# Minibinder substitutions against a YicC family protein

The target is a YicC family protein from Dialister invisus.

Target sequence: AYLDVFHMLRHKDGIRCRKPSVSDLLSLPAPFLHVAIESITDEELISLAREAVSAALAGVNEMRRREGENLAADLNKRIDLLREKLLYLESKQNIIVEDYEKRLRSRMIKLLEDSGNAWDETRLLQEVAVYSEKTDYTEELTRFESHLNQFAAALDSTEPIGRKLDFLLQEINREINTTASKANDISVIDCVIIIKTELEKIREQVQNIE

Starting binder sequence: SVFDEEDEDLLKFLLNVLIKFGVPEAGIRRVIELYERGDDDPDSYERVRRMLELVDRGRFEEAVALVES

Modelled complex:
């Protein structure tokens, strides 16, 4: 109350002093404070009220802007982590097939007494080819990357984005489920666990935007 | 079967999660038994369905707790 009254007095110009504290106002004689209040016009009071409301709205808008910037930064950091995991999954695809071929070839070598049997090599290559097709998650990773790019682009958009982000998260989750199933590999499963943990954190943050 | 191919994929994922989180072999076998009984036992079906939904949503500790309960 006293601070508001002192602020109004400062607007009248001609007072050459630093901004008063509450302590300064309380030290004023009662007659002096009464006279100061009576000198404020209705128009000046309305103007001060509008300035206070405008300042409060600006403060709320700035706080919301900073919160939105922090949220976008957090989401982009999580997207970058998902891109790192995508690269890891890409690197694992050839390794998974190569490891299978090595294991199968080693087992066949132990069983063979006749070296160089052509039908054995042909069967090996057929089995590896079937395994390679079953474990091929290239399309899923391509769609995964495409969805991540769309998600990042939507974060920079000025349009309403909540429904689009939710759709993209659902699609990413489907791609990663298929990847885990096709790979059937411990290292891929460990990676998918991390990805799904991050997707749930992203989902929670997206729900807060609404 | 009341479980489709996507459910089978999630089951495999669930079993790997249970192994990683240190669930004893007996608990893992019990999940497999519930899955196999799901066609004939609605309670078994519903319990497995919840486990699959939890792992699908990345709620792994909740899925482990449900298995061990």
């Amino acid at each position: 109350a006293y601070l508001d009254v002192f602020h109004m007095l400062r607007h009248k110009d001609g007072i050459r002093c630093r901004k008063p504290s509450v302590s300064d106002l309380l030290s004023l004689p009662a007659p002096f404070l009464h006279v100061a209040i009576e000198s404020i016009t209705d128009e000046e009071l309305i103007s001060l009220a509008r300035e206070a409301v405008s300042a409060a709205l600006a403060g709320v808008n700035e706080m919301r802007r900073r919160e939105g910037e922090n949220l976008a930064a957090d989401l982009n950091k999580r997207i970058d982590l998902l891109r790192e995991k995508l690269l890891y999954l890409e690197s694992k695809q050839n390794i998974i097939v190569e490891d299978y071929e090595k294991r199968l070839r080693s087992r066949m070598i132990k069983l063979l007494e006749d070296s160089g049997n052509a039908w054995d090599e042909t069967r090996l290559l057929q089995e590896v080819a079937v395994y390679s097709e079953k474990t091929d998650y290239t399309e899923e990773l391509t769609r995964f990357e495409s969805h991540l790019n769309q998600f990042a682009a939507a974060l920079d958009s000025t349009e309403p984005i909540g429904r689009k982000l939710d759709f993209l998260l659902q699609e990413i989750n489907r791609e990663i489920n298929t990847t885990a199933s096709k790979a059937n590999d411990i290292s891929v499963i460990d990676c998918v666990i991390i990805i799904k943990t991050e997707l749930e954190k992203i989902r929670e943050q997206v729900q807060n935007i609404e | 079967s009341v479980f489709d191919e996507e459910d089978e994929d999630l089951l495999k994922f669930l079993l790997n999660v249970l192994i990683k989180f240190g669930v004893p072999e007996a608990g893992i076998r019990r999940v497999i038994e519930l899955y196999e009984r799901g066609d004939d036992d609605p309670d078994s079906y519903e319990r497995v369905r919840r486990m699959l939904e939890l792992v699908d949503r990345g709620r792994f500790e909740e899925a482990v707790a449900l298995v061990e309960s």

All structures and binding outcomes described here come from computational prediction, and none has been measured experimentally.

## Round 1: Arg57 to Glu

Changing the binder's Arg57 to Glu decreases predicted affinity. From the third helix, arginine forms a salt bridge with the target's Glu200 and lies against the target's Arg203, despite their shared positive charge. Glutamate might seem a natural partner for Arg203, but it makes no such pairing and only grazes Glu200. Losing the bridge and the packing is the likely cost, and the starting design remains the baseline.

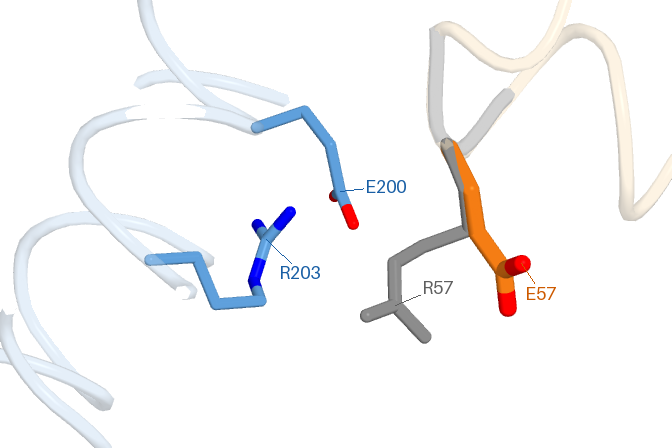
Arg57 to Glu near the target's Glu200 and Arg203, with the old side chain in gray, the new one in orange and target residues in blue. The close-ups each come from a single predicted structure, whose polar contacts are dashed; the discussion ignores those that don't recur across predictions.

## Round 2: Phe13 to Trp

Replacing Phe13 with Trp in the binder's first helix is expected to reduce affinity sharply. Phenylalanine sits against the target's Ile189, Val192, Ile193 and Lys196, a largely nonpolar surface that suits an aromatic ring. Tryptophan keeps those partners and also reaches the target's Ala180.

Elsewhere, the binder's Val17 comes away from the target's Ile193, while binder residues Glu6, Asp9 and Leu10 gain contacts with target residues Arg174, Thr178 and Asn177, respectively. This suggests that the larger ring shifts the helix into a poorer fit, which the added contacts do not repay. Phe13 stays.

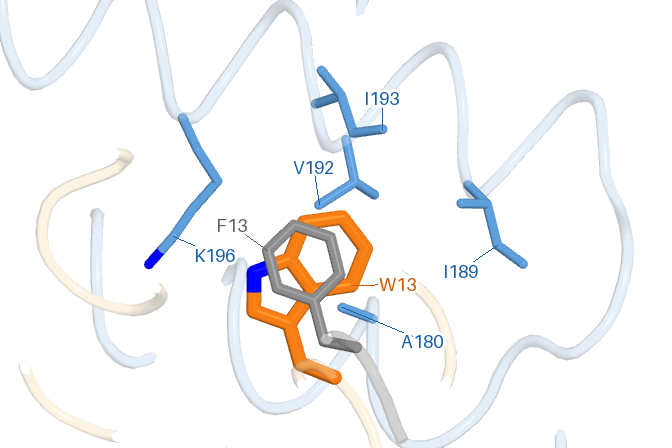
Phe13 to Trp, with the target's Ala180, Ile189, Val192, Ile193 and Lys196.

## Round 3: Arg57 to Lys

With Lys in place of the binder's Arg57, predicted affinity decreases. Lysine preserves the positive charge, yet it loses the salt bridge to the target's Glu200 and the packing against Arg203. A new bridge between the binder's Glu6 and the target's Arg174 does not compensate. Charge alone appears insufficient at position 57, where arginine's reach and broad, flat guanidinium group probably matter too. The baseline is unchanged.

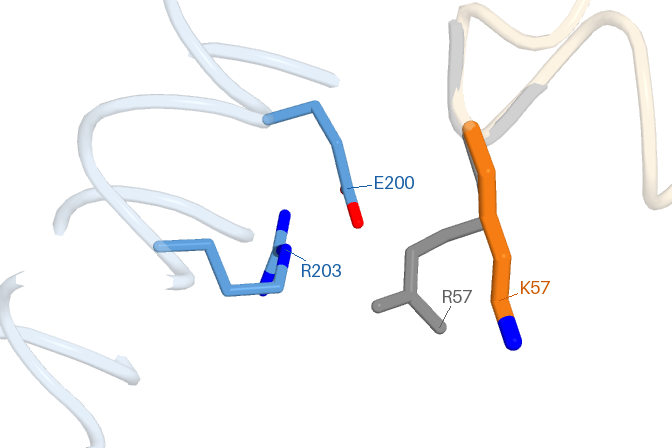
Arg57 to Lys beside the target's Glu200 and Arg203.

## Round 4: Asp56 to Tyr

Substituting Tyr for the binder's Asp56 brings a large decrease in predicted affinity. In the third helix, aspartate hydrogen bonds to the target's Asn173 and Asn177, and engages Lys196 through both a salt bridge and a backbone hydrogen bond. The tyrosine variant cannot be placed on the target with confidence, so its contacts are unknown. A bulky, uncharged ring is plausibly a poor replacement in this compact polar network. The substitution is dropped.

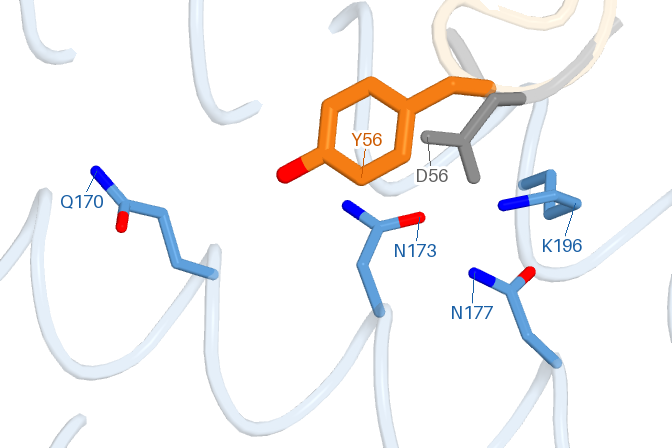
Asp56 to Tyr, shown with the target's Gln170, Asn173, Asn177 and Lys196.

## Round 5: Glu46 to Ala

Predicted affinity increases when the binder's Glu46 becomes Ala. Neither residue makes a stable contact with the target from this position in the third helix, so the interface does not explain the gain. Alanine favors helical structure and removes a negative charge from an acidic binder, and either effect could help indirectly. The design with Ala46 becomes the baseline.

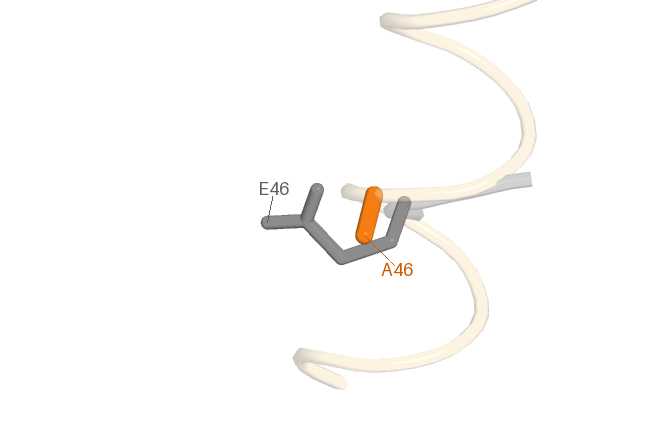
Glu46 to Ala, with no target residue near enough to be shown.

## Round 6: Asn16 to Gln

Lengthening the binder's Asn16 to Gln is expected to reduce affinity. Asparagine rests against the target's Ile189 from the first helix. Glutamine retains that contact and adds a hydrogen bond to Asn184, in a target loop, so the contacts alone do not account for the decrease. The new bond may simply be worth less than the cost of ordering a longer side chain and stripping away its water. The baseline keeps Asn16.

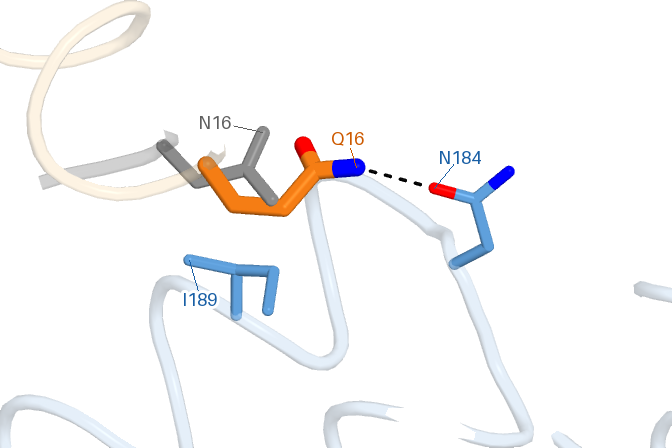
Asn16 to Gln next to the target's Asn184 and Ile189.

## Round 7: Lys20 to Asn

Exchanging the binder's Lys20 for Asn decreases predicted affinity steeply. Lysine does double duty in the first helix: its charged tip pairs with the target's Asp190, and its hydrocarbon stem lies on Ile193. The shorter, neutral asparagine hydrogen bonds to Asp190 and leans on Ile189 instead.

The effects spread along the helix. The binder's Phe13 loses the target's Ile189 and Ile193, and Val17 also loses Ile193. Meanwhile, binder residues Asp9, Leu10 and Lys12 pick up target residues Thr178, Asn177 and Ser181, respectively. Lys20 thus seems to hold the helix over the nonpolar patch, and it is retained.

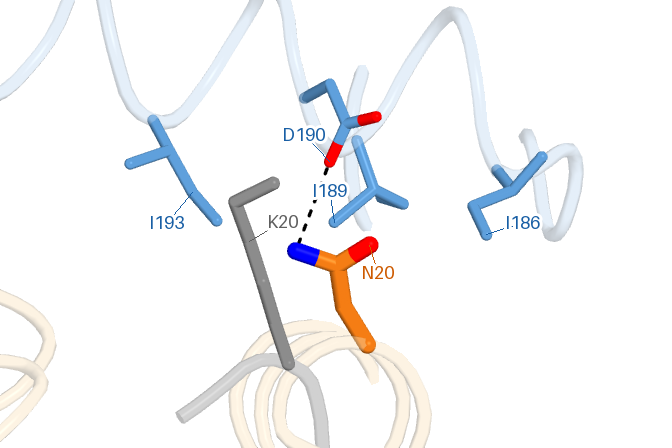
Lys20 to Asn, with the target's Ile186, Ile189, Asp190 and Ile193.

## Round 8: Arg57 to Gln

A large decrease in predicted affinity follows the change of the binder's Arg57 to Gln. The neutral amide cannot form arginine's salt bridge and only brushes the target's Glu200, while the contact with Arg203 disappears. Glutamate and lysine lose the same interactions, and the contacts do not show why glutamine is penalized more heavily. It is not carried forward.

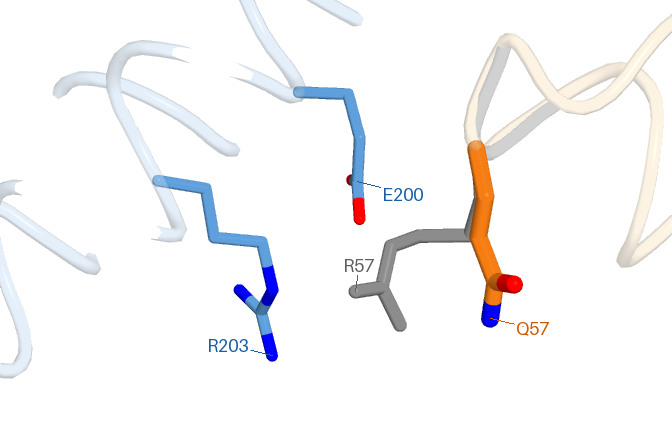
Arg57 to Gln alongside the target's Glu200 and Arg203.

## Round 9: Phe60 to His

Putting His in place of the binder's Phe60 is expected to reduce affinity greatly. From the fourth helix, phenylalanine covers the target's Ile193 and Lys196. Histidine keeps only Ile193, and the binder's nearby Arg57 no longer packs against the target's Arg203. A smaller, more polar ring is probably a poor match for the hydrocarbon surface offered by an isoleucine and a lysine stem. Phe60 remains in the baseline.

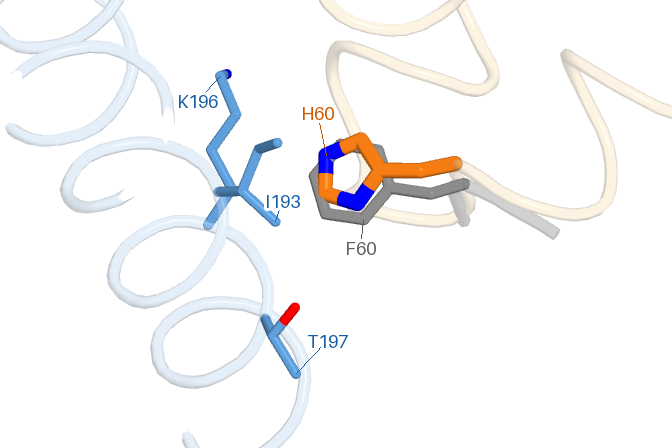
Phe60 to His, with the target's Ile193, Lys196 and Thr197.

## Round 10: Phe13 to Met

Predicted affinity decreases markedly when the binder's Phe13 is changed to Met. Methionine still meets the target's Val192 and Lys196 and now reaches Asn177, but it gives up phenylalanine's contacts with Ile189 and Ile193. Taken with the tryptophan result, this suggests that the site selects for shape as well as nonpolar character. Neither a flexible chain nor a larger ring replaces the phenyl group, which stays.

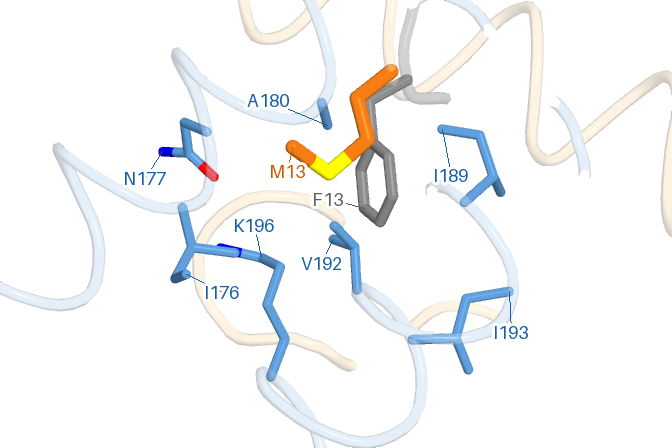
Phe13 to Met among the target's Ile176, Asn177, Ala180, Ile189, Val192, Ile193 and Lys196.

## Round 11: Arg57 to Met

Swapping the binder's Arg57 for Met is expected to reduce affinity. Methionine offers a long side chain without charge, and it makes only glancing contact with the target's Lys196 and Glu200. As with the other replacements here, the Glu200 salt bridge and the packing on Arg203 are both gone. Arginine's combination of length, charge and shape seems to be what counts, and the baseline keeps it.

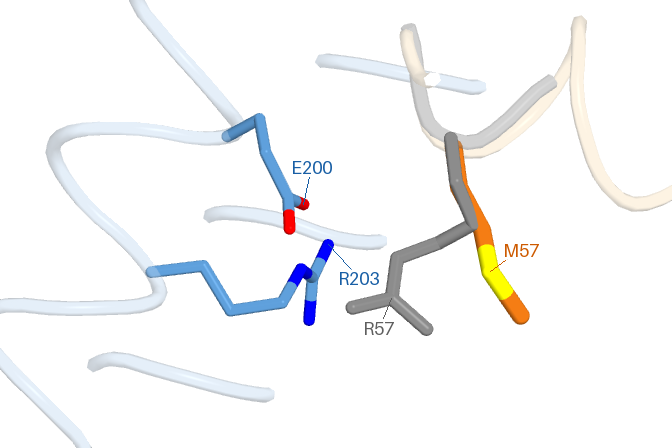
Arg57 to Met near the target's Glu200 and Arg203.

## Round 12: Val17 to Ala

Trimming the binder's Val17 to Ala decreases predicted affinity. Valine's branched side chain extends from the first helix onto the target's Ile193, which alanine's methyl group hardly reaches. The binder's Phe21 gains contact with Ile193, but apparently does not make up for the lost nonpolar packing. Val17 is kept.

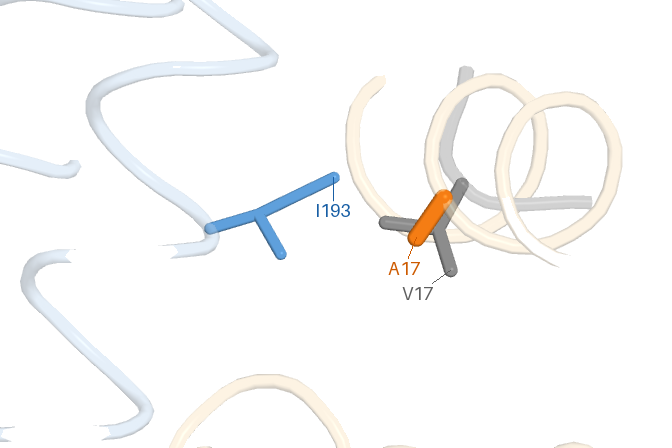
Val17 to Ala opposite the target's Ile193.

## Round 13: Leu10 to Asp

Introducing Asp at the binder's Leu10 decreases predicted affinity. Leucine, in the first helix, has only a marginal contact with the target's Asn177, and aspartate has no lasting contact at all. So small a loss explains little. Aspartate is a poor helix former and adds charge to an already acidic stretch, so the cost may arise within the binder. The baseline does not change.

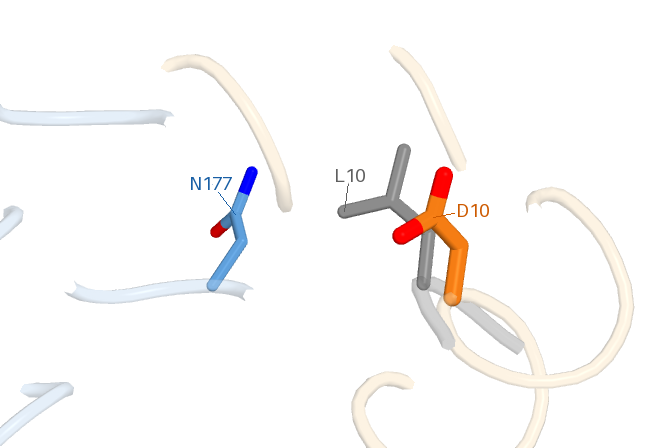
Leu10 to Asp near the target's Asn177.

## Round 14: Leu10 to Val

Changing the binder's Leu10 to Val is expected to enhance affinity. Like leucine, valine just skims the target's Asn177, so the contacts do not reveal the source of the gain. Alongside the aspartate result, it suggests that this position prefers a compact nonpolar residue, perhaps because of how the helix settles. Val10 joins Ala46 in the new baseline.

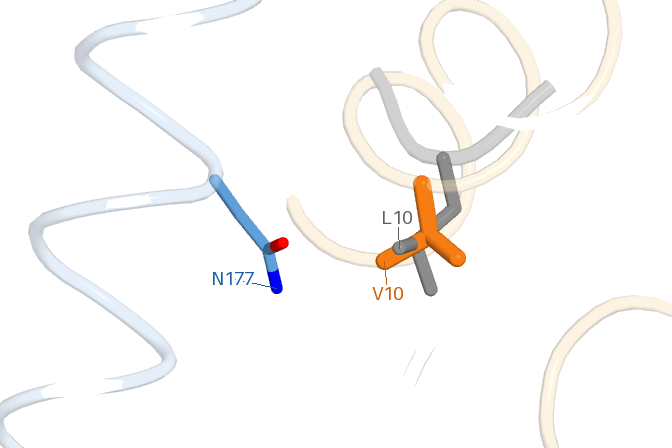
Leu10 to Val beside the target's Asn177.

## Round 15: Asp56 to Glu

Extending the binder's Asp56 to Glu decreases predicted affinity. Glutamate preserves the salt bridge with the target's Lys196 and the hydrogen bond to Asn177. However, the backbone hydrogen bond with Lys196 is lost, and the link to Asn173 now involves the backbone. The binder's Arg57 gains packing against the target's Glu200, without offsetting the change. The network appears tuned to a short acidic side chain, consistent with the heavier penalty for tyrosine. Asp56 stays.

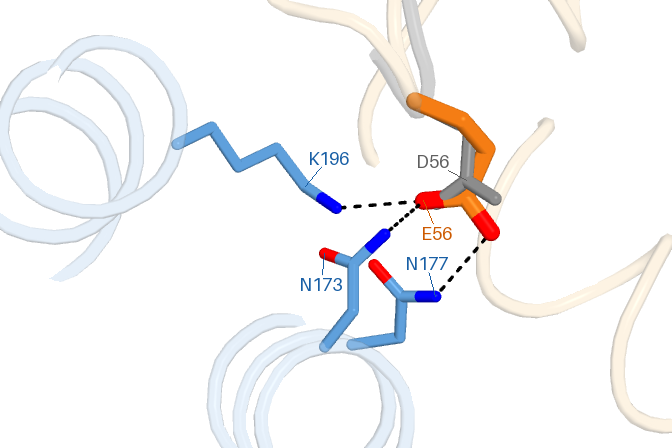
Asp56 to Glu, with the target's Asn173, Asn177 and Lys196.

## Round 16: Gly58 to Ala

Replacing the binder's Gly58 with Ala is expected to reduce affinity severely. Glycine lies in the loop between the third and fourth helices, only lightly touching the target's Lys196. The alanine variant yields no reliable binding pose, so any explanation is tentative. Glycine may permit a backbone turn that positions the binder's Asp56, Arg57 and Phe60, or there may be no room for a methyl group. The baseline retains Gly58.

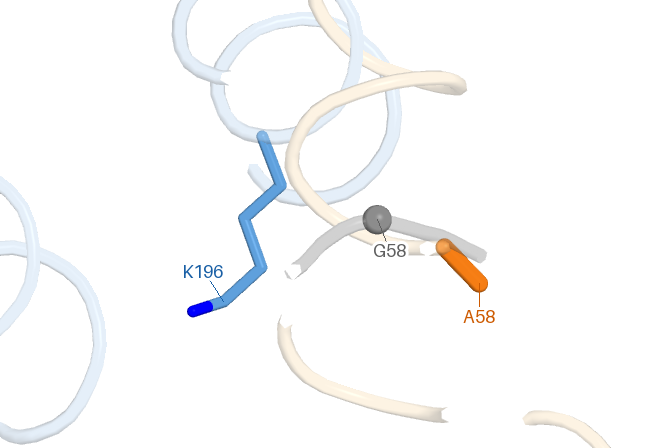
Gly58 to Ala, with the variant overlaid on the baseline's pose near the target's Lys196.

## The resulting design

The best design overall combines Glu46 to Ala with Leu10 to Val. Its predicted affinity is far higher than that of the starting design, and its interface is modelled with confidence.

Final binder sequence: SVFDEEDEDVLKFLLNVLIKFGVPEAGIRRVIELYERGDDDPDSYARVRRMLELVDRGRFEEAVALVES

The original contacts persist. In addition, the binder's Glu6 forms a salt bridge with the target's Arg174, and its Asp9 packs against Asn177 while keeping its hydrogen bond to Ser181. These additions cannot be assigned to either substitution alone.

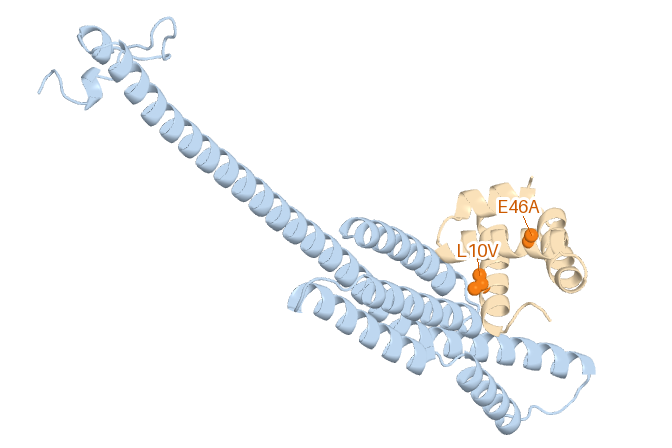
The final complex, with the target in pale blue, the binder in pale orange and the side chains that differ from the start as orange spheres.

## What this target wants from a binder

The predictions favor closely fitted nonpolar coverage of the target's Ile189, Val192, Ile193 and the stem of Lys196. On the binder, that means phenylalanine at positions 13 and 60 and valine at 17, with asparagine preferred over glutamine at 16.

Around that patch, they favor charged side chains of the right length. The binder's Lys20 pairs with the target's Asp190, Arg57 pairs with Glu200, and the short Asp56 ties together Asn173, Asn177 and Lys196. Glycine is preferred in the binder's loop at 58.

The predictions disfavor enlarging or opening the ring at binder position 13, adding polarity at 60, shortening 17 or 20, lengthening 56, and putting an acid at 10. Even charge-preserving swaps at 56 and 57 are costly, and an extra contact is no guarantee of improvement. The predicted gains come from valine at 10 and alanine at 46, positions with little or no target contact, which points to preserving the central interactions and exploring the binder residues around them.